Mutating a helical minibinder against a Sphingobacteriaceae effector-binding protein

The surface covered by the binder ran from an aromatic-rich helical stretch, across a few strand residues, to loops carrying both leucines and polar side chains. It belonged to a transcription activator effector binding protein from Sphingobacteriaceae, possibly a single domain of it. No affinity was measured here, and all structures and outcomes are computed predictions.

Target sequence: MKNQIIHSFPVIGITVRTSNADGSAAKDIPELWDRFWSANIAAQIPGVISNDVYSIYTAYDGDYTQPYTTLIGYRVENLDHIPEGLSGLLIEGGSYQQRSVKGNLLKGVVFDAWVDIWNSDIPRAYTSDFEVYGEKAQNPEDAVVDIYLSVKL

Starting binder, 90 residues: SSRRTLAAIISLMERIVRELGNEELEELAEEFKEPVDDNNIEGMREVLEEFFEVVKKVRKDNGVNDDVDREIRMLVLSIVILFQDFLAQQ

Modelled complex:
Amino acid sequence: MKNQIIHSFPVIGITVRTSNADGSAAKDIPELWDRFWSANIAAQIPGVISNDVYSIYTAYDGDYTQPYTTLIGYRVENLDHIPEGLSGLLIEGGSYQQRSVKGNLLKGVVFDAWVDIWNSDIPRAYTSDFEVYGEKAQNPEDAVVDIYLSVKL
Amino acid sequence: SSRRTLAAIISLMERIVRELGNEELEELAEEFKEPVDDNNIEGMREVLEEFFEVVKKVRKDNGVNDDVDREIRMLVLSIVILFQDFLAQQ
């Protein structure tokens, strides 16, 4: 795993405010994904520059045990025109630790990776963290999903 | 809820069946309902894996146009994400 500098970039999608500690995330996040496809959100987002799907965790009240906002969406050219009902987010530039989750997505490997992250000593900044579902994630049985964790210098 | 998440997965599978018009996919989408009713997680995973293998084959064999292909890739990803979130709820 390797730290890298990422420049700020804009994302548009849909959001929900949730928490791990009270079990809300187990209901709120699947419901957000259900809205994403059922309302055809992808078609409503202007200026999409990549087919990669972003699952973003942001606006933490503290650390992963505190409330945060989840956004599902796409990277876009800019935030000039955000459709009604959608949210824009500028991902902060800074230092990130990138890690690749490899395996069969149907066996819960992404969740297992988050459990490992939560139990680790990573110096997380808790600005924004994100999962990238790109070309390598299209074969679910043998996929690569990249996780980016904001970290302190 | 877990129940709503699995219902969303079923709906996405049925959408893929409608887009591709394939009998094997239709049978697998129907077969998925049984392990759902039984709360048989391994059964669910096995049917989804077979479903995705057939999707991949049909896409290659039939040469779907770019708009359809892009939609199918999004639907497959959505099913995977929902199933991952379902597993995290267990």

The binder laid helix 4 along this surface, flanked by helix 1 near target P30 and W37 and by helix 3 near target L106. A script chose the mutations, all in the binder. Each variant was built on and compared with the reference, meaning the best design so far, initially the starting sequence.

1. With L77G, predicted affinity was severely compromised. Binder L77, in helix 4, had packed against the target strand residues V53 and Y133, whereas the variant could not be placed on the target with confidence. Glycine removes the side chain and favors a helix poorly, so lost packing, a looser helix or both could have been responsible.

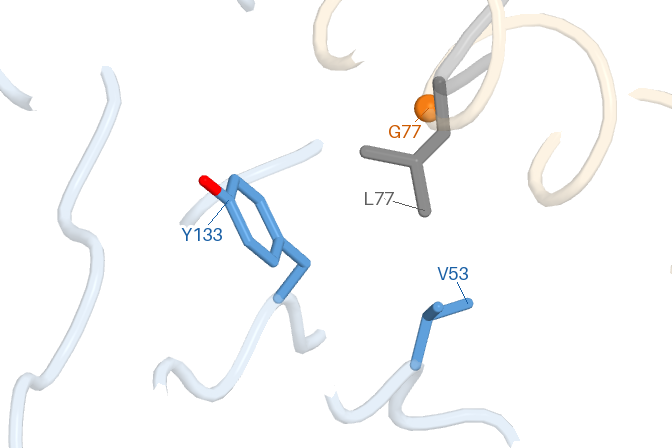
L77G near target V53 and Y133, with the old side chain in gray, the new residue in orange and target residues in blue. Only one of the repeated predictions is pictured each time, with dashes for its possible hydrogen bonds; the discussion ignores those that don't recur across predictions.

2. When E49L+L77N was introduced, binding was predicted to weaken. In binder helix 3, position 49 traded a hydrogen bond to target N104 for packing on L106 and E141. Binder N77 still touched target V53 and hydrogen-bonded to Q138, but left Y133. Elsewhere, binder R70 gained a hydrogen bond to target N51, and binder S78 met target W33. Losing the Y133 packing may have mattered, although the mutations were not tested separately.

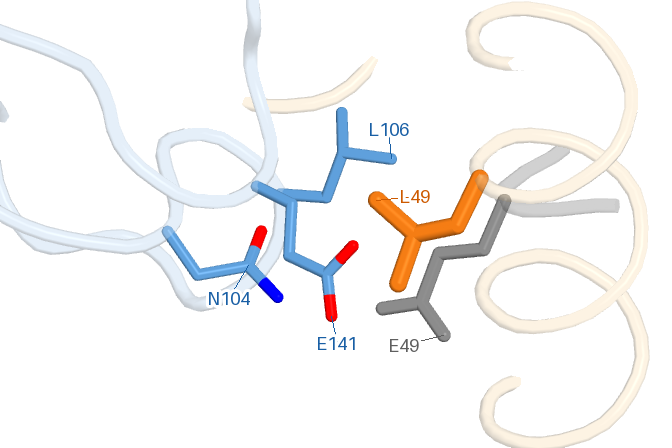
E49L with target N104, L106 and E141.

3. The modelled interface for L87F was about as good as that of the reference. Near the end of helix 4, binder L87 had rested against target K107, while the phenylalanine found no consistent partner. That contact probably contributed little, and the starting design remained the reference.

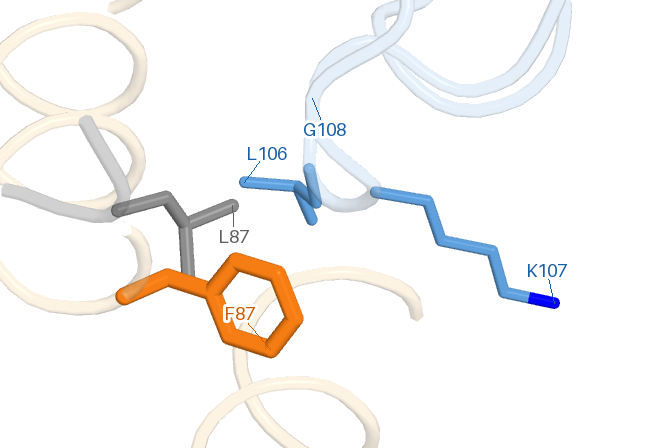
L87F beside target L106, K107 and G108.

4. For R45K+R73Y, predicted affinity fell sharply. Binder R45, in helix 3, had packed on target L106 and K107 and hydrogen-bonded to the L106 backbone, while binder R73, in helix 4, had lain against target Q138. Lysine keeps the charge but has a different reach and hydrogen-bonding geometry, and tyrosine adds a rigid ring. With no reliable model of the complex, neither could be singled out.

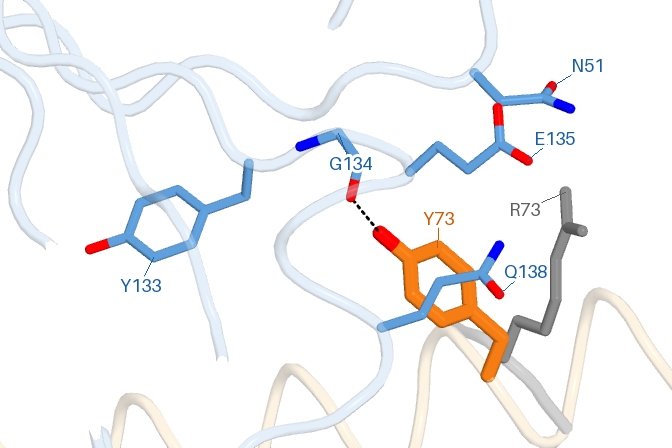
R73Y among target N51, Y133, G134, E135 and Q138.

5. With E49A+A88V in the binder, binding was expected to stay about the same. Binder A49 gave up the hydrogen bond to target N104 and touched E141, while V88, at the end of helix 4, packed on target F111 as the alanine had. The N104 bond therefore looked dispensable, unless the larger valine masked its loss.

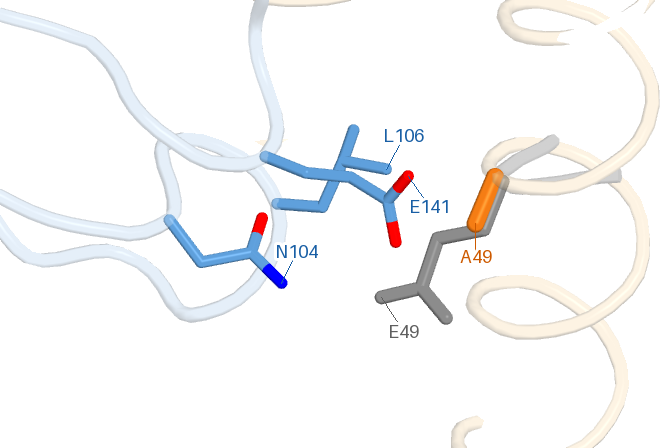
E49A with target N104, L106 and E141.

6. R73Q+Q89V gave a computed interface roughly equal to the reference. Binder Q73 kept the packing on target Q138 and added a hydrogen bond to it. At the binder's C-terminal end, V89 still touched target A26 but could not make the glutamine's hydrogen bond to its backbone. The changes may have cancelled, or both may have been minor; either way, position 73 did not appear to need a charge.

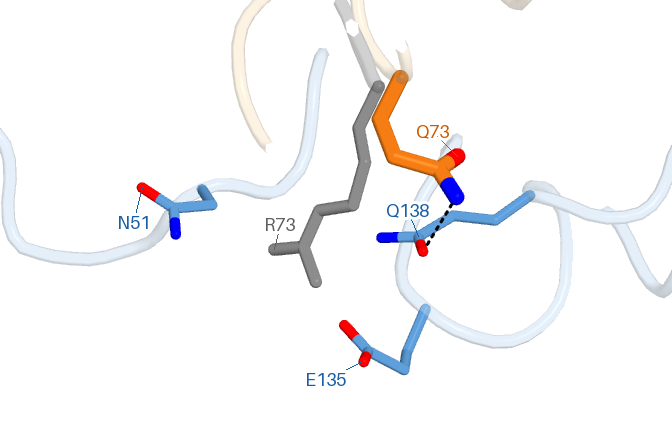
R73Q near target N51, E135 and Q138.

7. Predicted affinity for M74S+I81V was essentially unaltered. In helix 4, binder M74 had packed on target F36 and Y74, whereas serine only grazed F36. Binder V81 kept target W33 but no longer reached Y133, and binder R70 picked up a hydrogen bond to target N51. Trimming two hydrophobic side chains would ordinarily carry a cost, and the contacts did not clearly explain this tolerance.

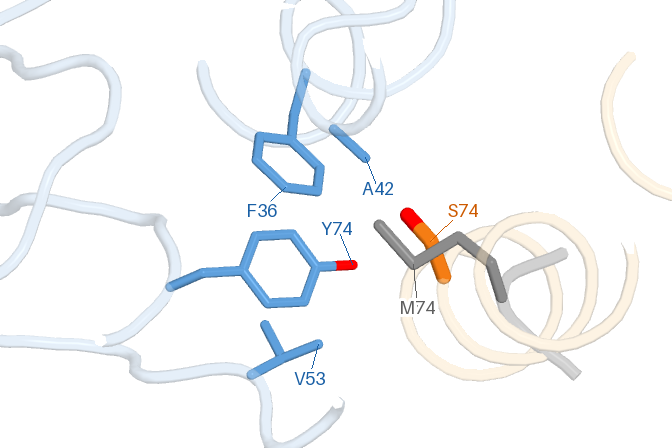
M74S with target F36, A42, V53 and Y74.

8. Introducing F52Y+Q84R was predicted to weaken binding greatly. Binder F52, in helix 3, had packed on target L106 and P140, and binder Q84, in helix 4, on target L105 and V110. The variant yielded no dependable binding arrangement. A hydroxyl or a long charged side chain could each be hard to accommodate against these nonpolar partners, but their effects were not separated.

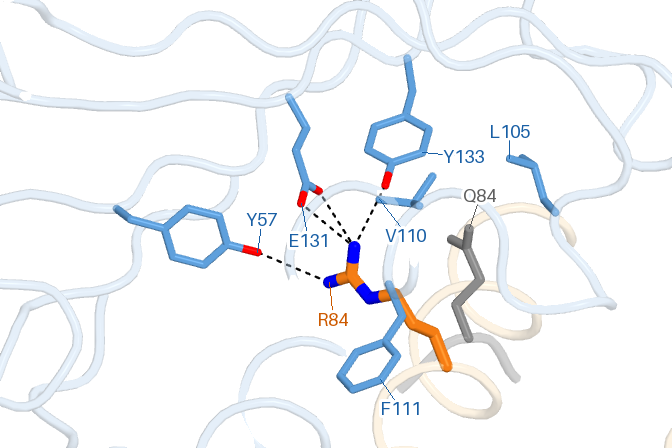
Q84R among target Y57, L105, V110, F111, E131 and Y133.

9. The interface predicted for L12W was on a par with the reference. In binder helix 1, tryptophan packed against target W37 just as leucine had, while binder M74 lost its contact with target Y74. The larger ring found no new partner, which may be why it brought no advantage.

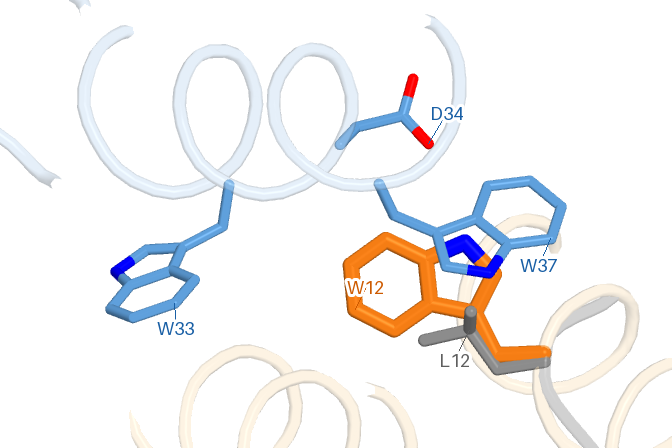
L12W beside target W33, D34 and W37.

10. With I81K, predicted affinity was little changed. Binder I81 had packed on target W33 and Y133. The lysine still lay against W33, but now hydrogen-bonded to Y133 and formed a salt bridge with target E131. Its aliphatic stem could stand in for isoleucine, and the polar contacts perhaps just repaid the cost of taking its charge out of water. The reference was still the starting design.

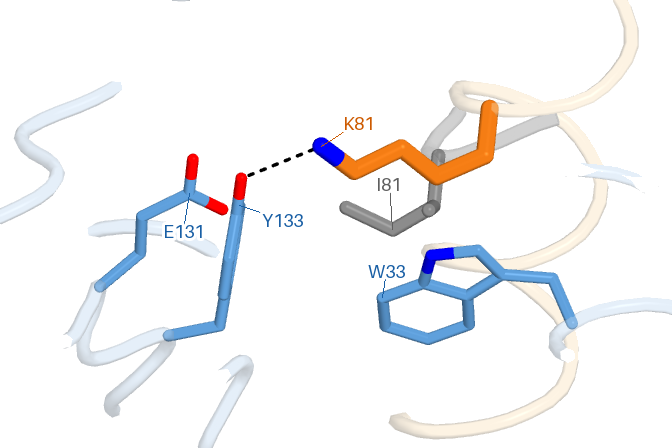
I81K with target W33, E131 and Y133.

11. When V80F was introduced, modelled binding became much weaker. Both valine and phenylalanine at this helix 4 position packed on the target loop residues L105 and P140, so the contacts alone did not account for the drop. The likeliest reading was that the space between the loops suited valine and was crowded by a ring.

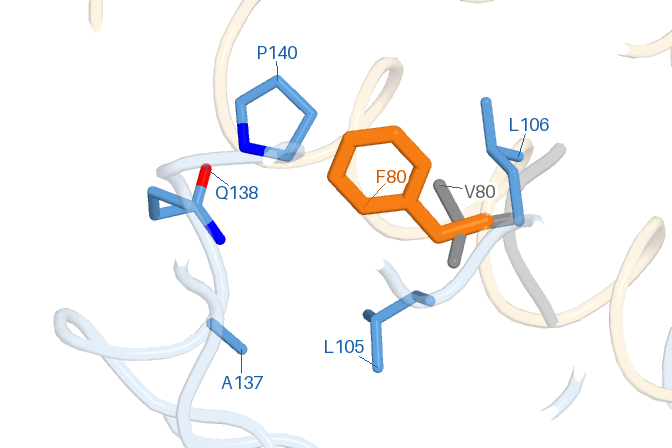
V80F among target L105, L106, A137, Q138 and P140.

12. The computed interface for R70N was better than that of the reference. Binder R70, early in helix 4, had no persistent target contact in the reference, and asparagine only brushed target N51. A short, neutral side chain may have sat more easily beside that loop, though so light a contact hardly explained the gain. R70N was carried forward as the new reference.

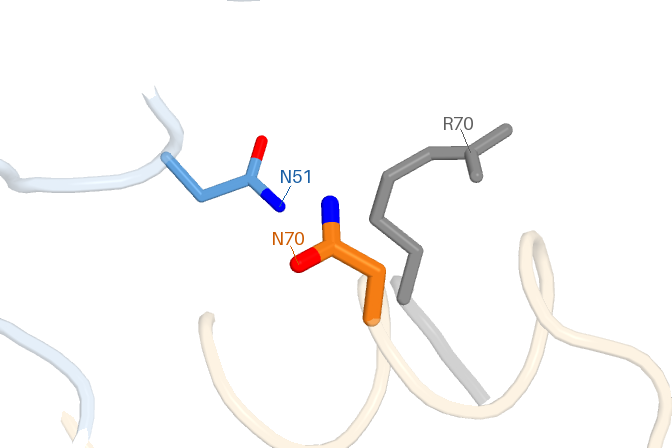
R70N beside target N51.

13. Predicted affinity for R45G was heavily compromised. The binder lost the arginine's hydrogen bond to the target L106 backbone and its packing on L106 and K107, leaving glycine scarcely in touch with L106. New contacts from binder E49 to target L106 and binder E53 to target E141 did not compensate. Position 45 seemed to need a side chain, whether to cover this loop or to steady helix 3.

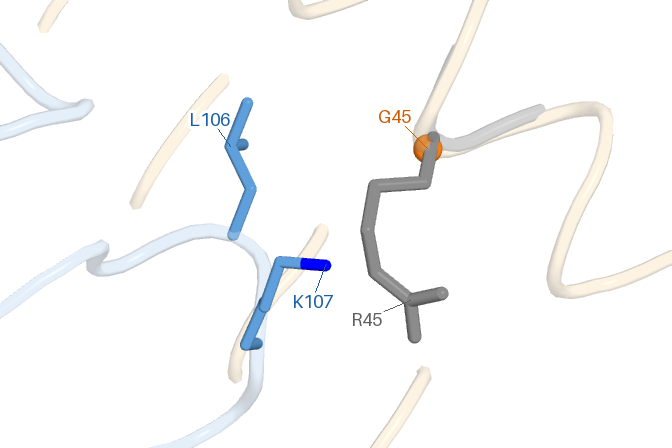
R45G with target L106 and K107.

14. With V80H+I81M in the binder, binding was expected to weaken drastically. Binder V80 had packed on target L105 and P140, and binder I81 on target W33 and Y133; the variant had no trustworthy placement. Since position 81 had tolerated valine and lysine, while phenylalanine alone had been costly at 80, the histidine ring was the likelier cause.

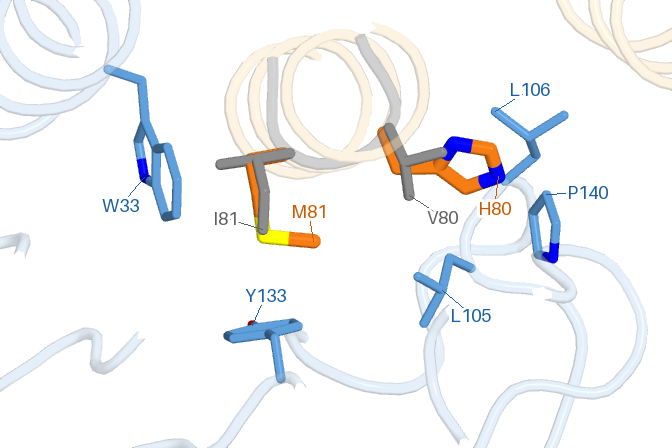
V80H+I81M among target W33, L105, L106, Y133 and P140.

15. E49R+I81P gave a predicted interface far poorer than the reference. Binder E49 had hydrogen-bonded to target N104 and lain against the like-charged E141, so arginine might have suited it electrostatically. Proline, however, replaced binder I81 and its packing on target W33 and Y133 in the middle of helix 4, where it would break the backbone hydrogen bonding. That was the more plausible culprit, although no credible complex emerged to check it.

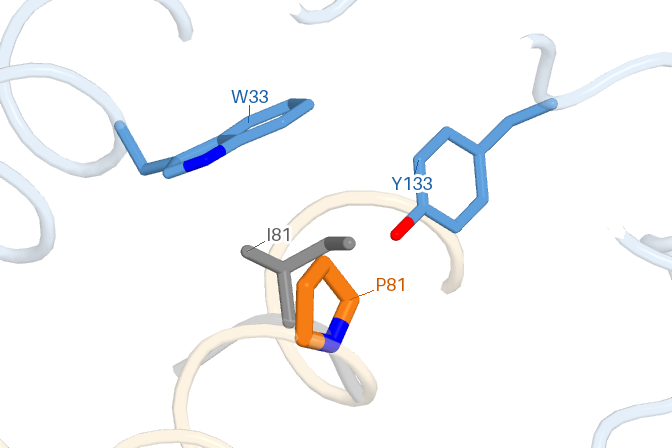
I81P laid onto the earlier design's pose, with target W33 and Y133.

16. For R73F+L77T, predicted affinity improved. Binder R73 had packed only on target Q138, whereas F73 spread across N51, G134, E135 and Q138 and made a backbone hydrogen bond with Q138. Binder T77 kept the packing on target V53 and Y133 and also hydrogen-bonded to Q138. Unlike the earlier asparagine, threonine thus added a polar contact while retaining Y133, perhaps through its methyl group. Binder E53, R59 and L82 also picked up contacts with target E141, Q138 and W33, respectively. The credit could not be divided, and both mutations joined R70N in the reference.

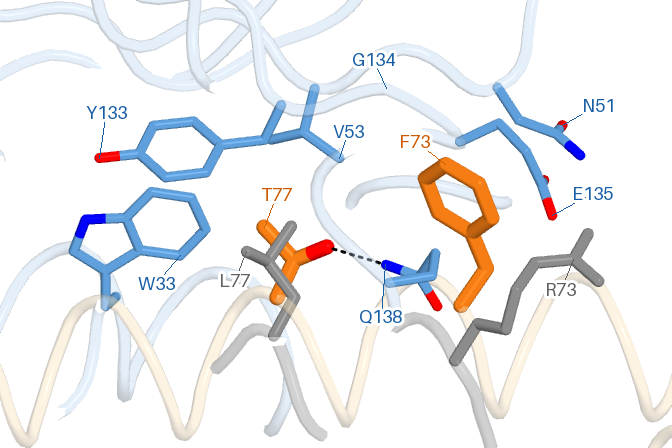
R73F+L77T with target W33, N51, V53, Y133, G134, E135 and Q138.

17. Once A8I+R45I was introduced, binding was predicted to strengthen. In helix 1, binder A8 had only skimmed target D34 and W37, while isoleucine packed on P30 and D34. Binder I45 kept target K107 but gave up L106, including the backbone hydrogen bond, which was evidently not essential in this setting. In helix 4, binder E71, M74 and S78 gained packing on target W37, V53 and W33, respectively. Isoleucine may have supplied the bulk that glycine lacked at 45, or I8 may have outweighed a loss there. Both were carried forward.

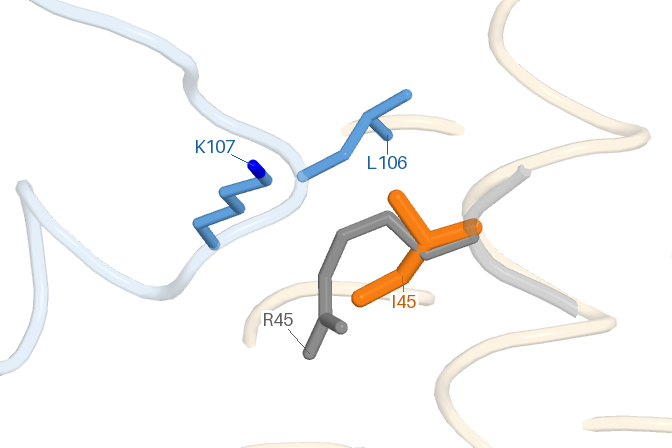
R45I with target L106 and K107.

18. The modelled interface for T5V+L75I was worse than that of the reference. Binder position 5, in helix 1, still packed on target P30, and position 75, in helix 4, on target W37. Only the contact between binder E53 and target E141 disappeared, leaving the decline largely unexplained. Neither mutation was kept.

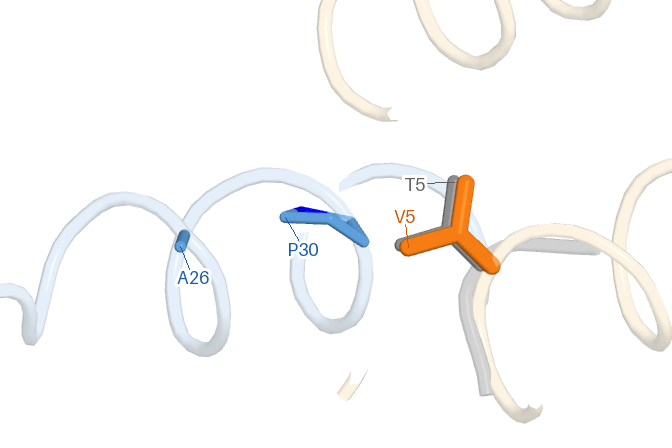
T5V near target A26 and P30.

The best design was therefore variant 17, carrying A8I+R45I+R70N+R73F+L77T. Its interface was modelled with confidence, and it was predicted to bind far better than the starting design.

Final binder: SSRRTLAIIISLMERIVRELGNEELEELAEEFKEPVDDNNIEGMIEVLEEFFEVVKKVRKDNGVNDDVDNEIFMLVTSIVILFQDFLAQQ

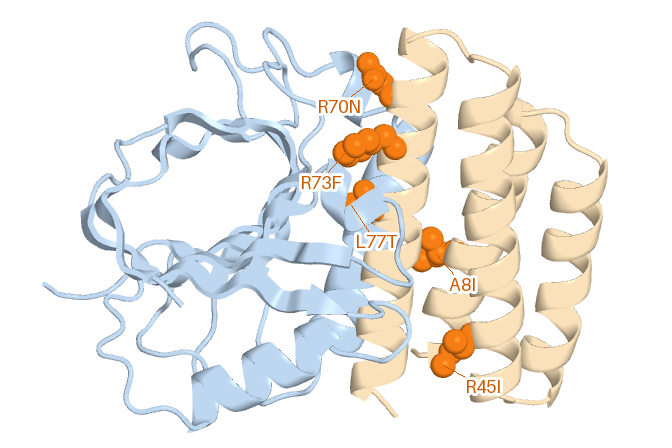
The final complex, with the target in pale blue, the binder in pale orange and side chains that differ from the start as orange spheres.

For this target, the predictions favored an unbroken helix 4 with closely fitted side chains. At binder position 77, that meant a residue able to pack on both target V53 and Y133, with threonine also reaching Q138. At 80, it meant a compact valine against target L105 and P140. The preferred combination also included phenylalanine at 73, over target G134, E135 and Q138, and the short, neutral asparagine at 70, which hydrogen-bonded to target N51 in the final model.

On the flanks, the models favored the pairing of binder I8, against target P30 and D34, with binder I45, against target K107. Binder F52 and Q84 seemed best left in place against the target's nonpolar loop region, though they were only changed together. Binder positions 12, 49, 74, 81 and 87 to 89 accepted some substitutions with little predicted change, and extra bulk or polar bonds there did not ensure a gain. The predictions argued most clearly against glycine at 45 or 77 and a ring at 80, and, less directly, against proline within helix 4.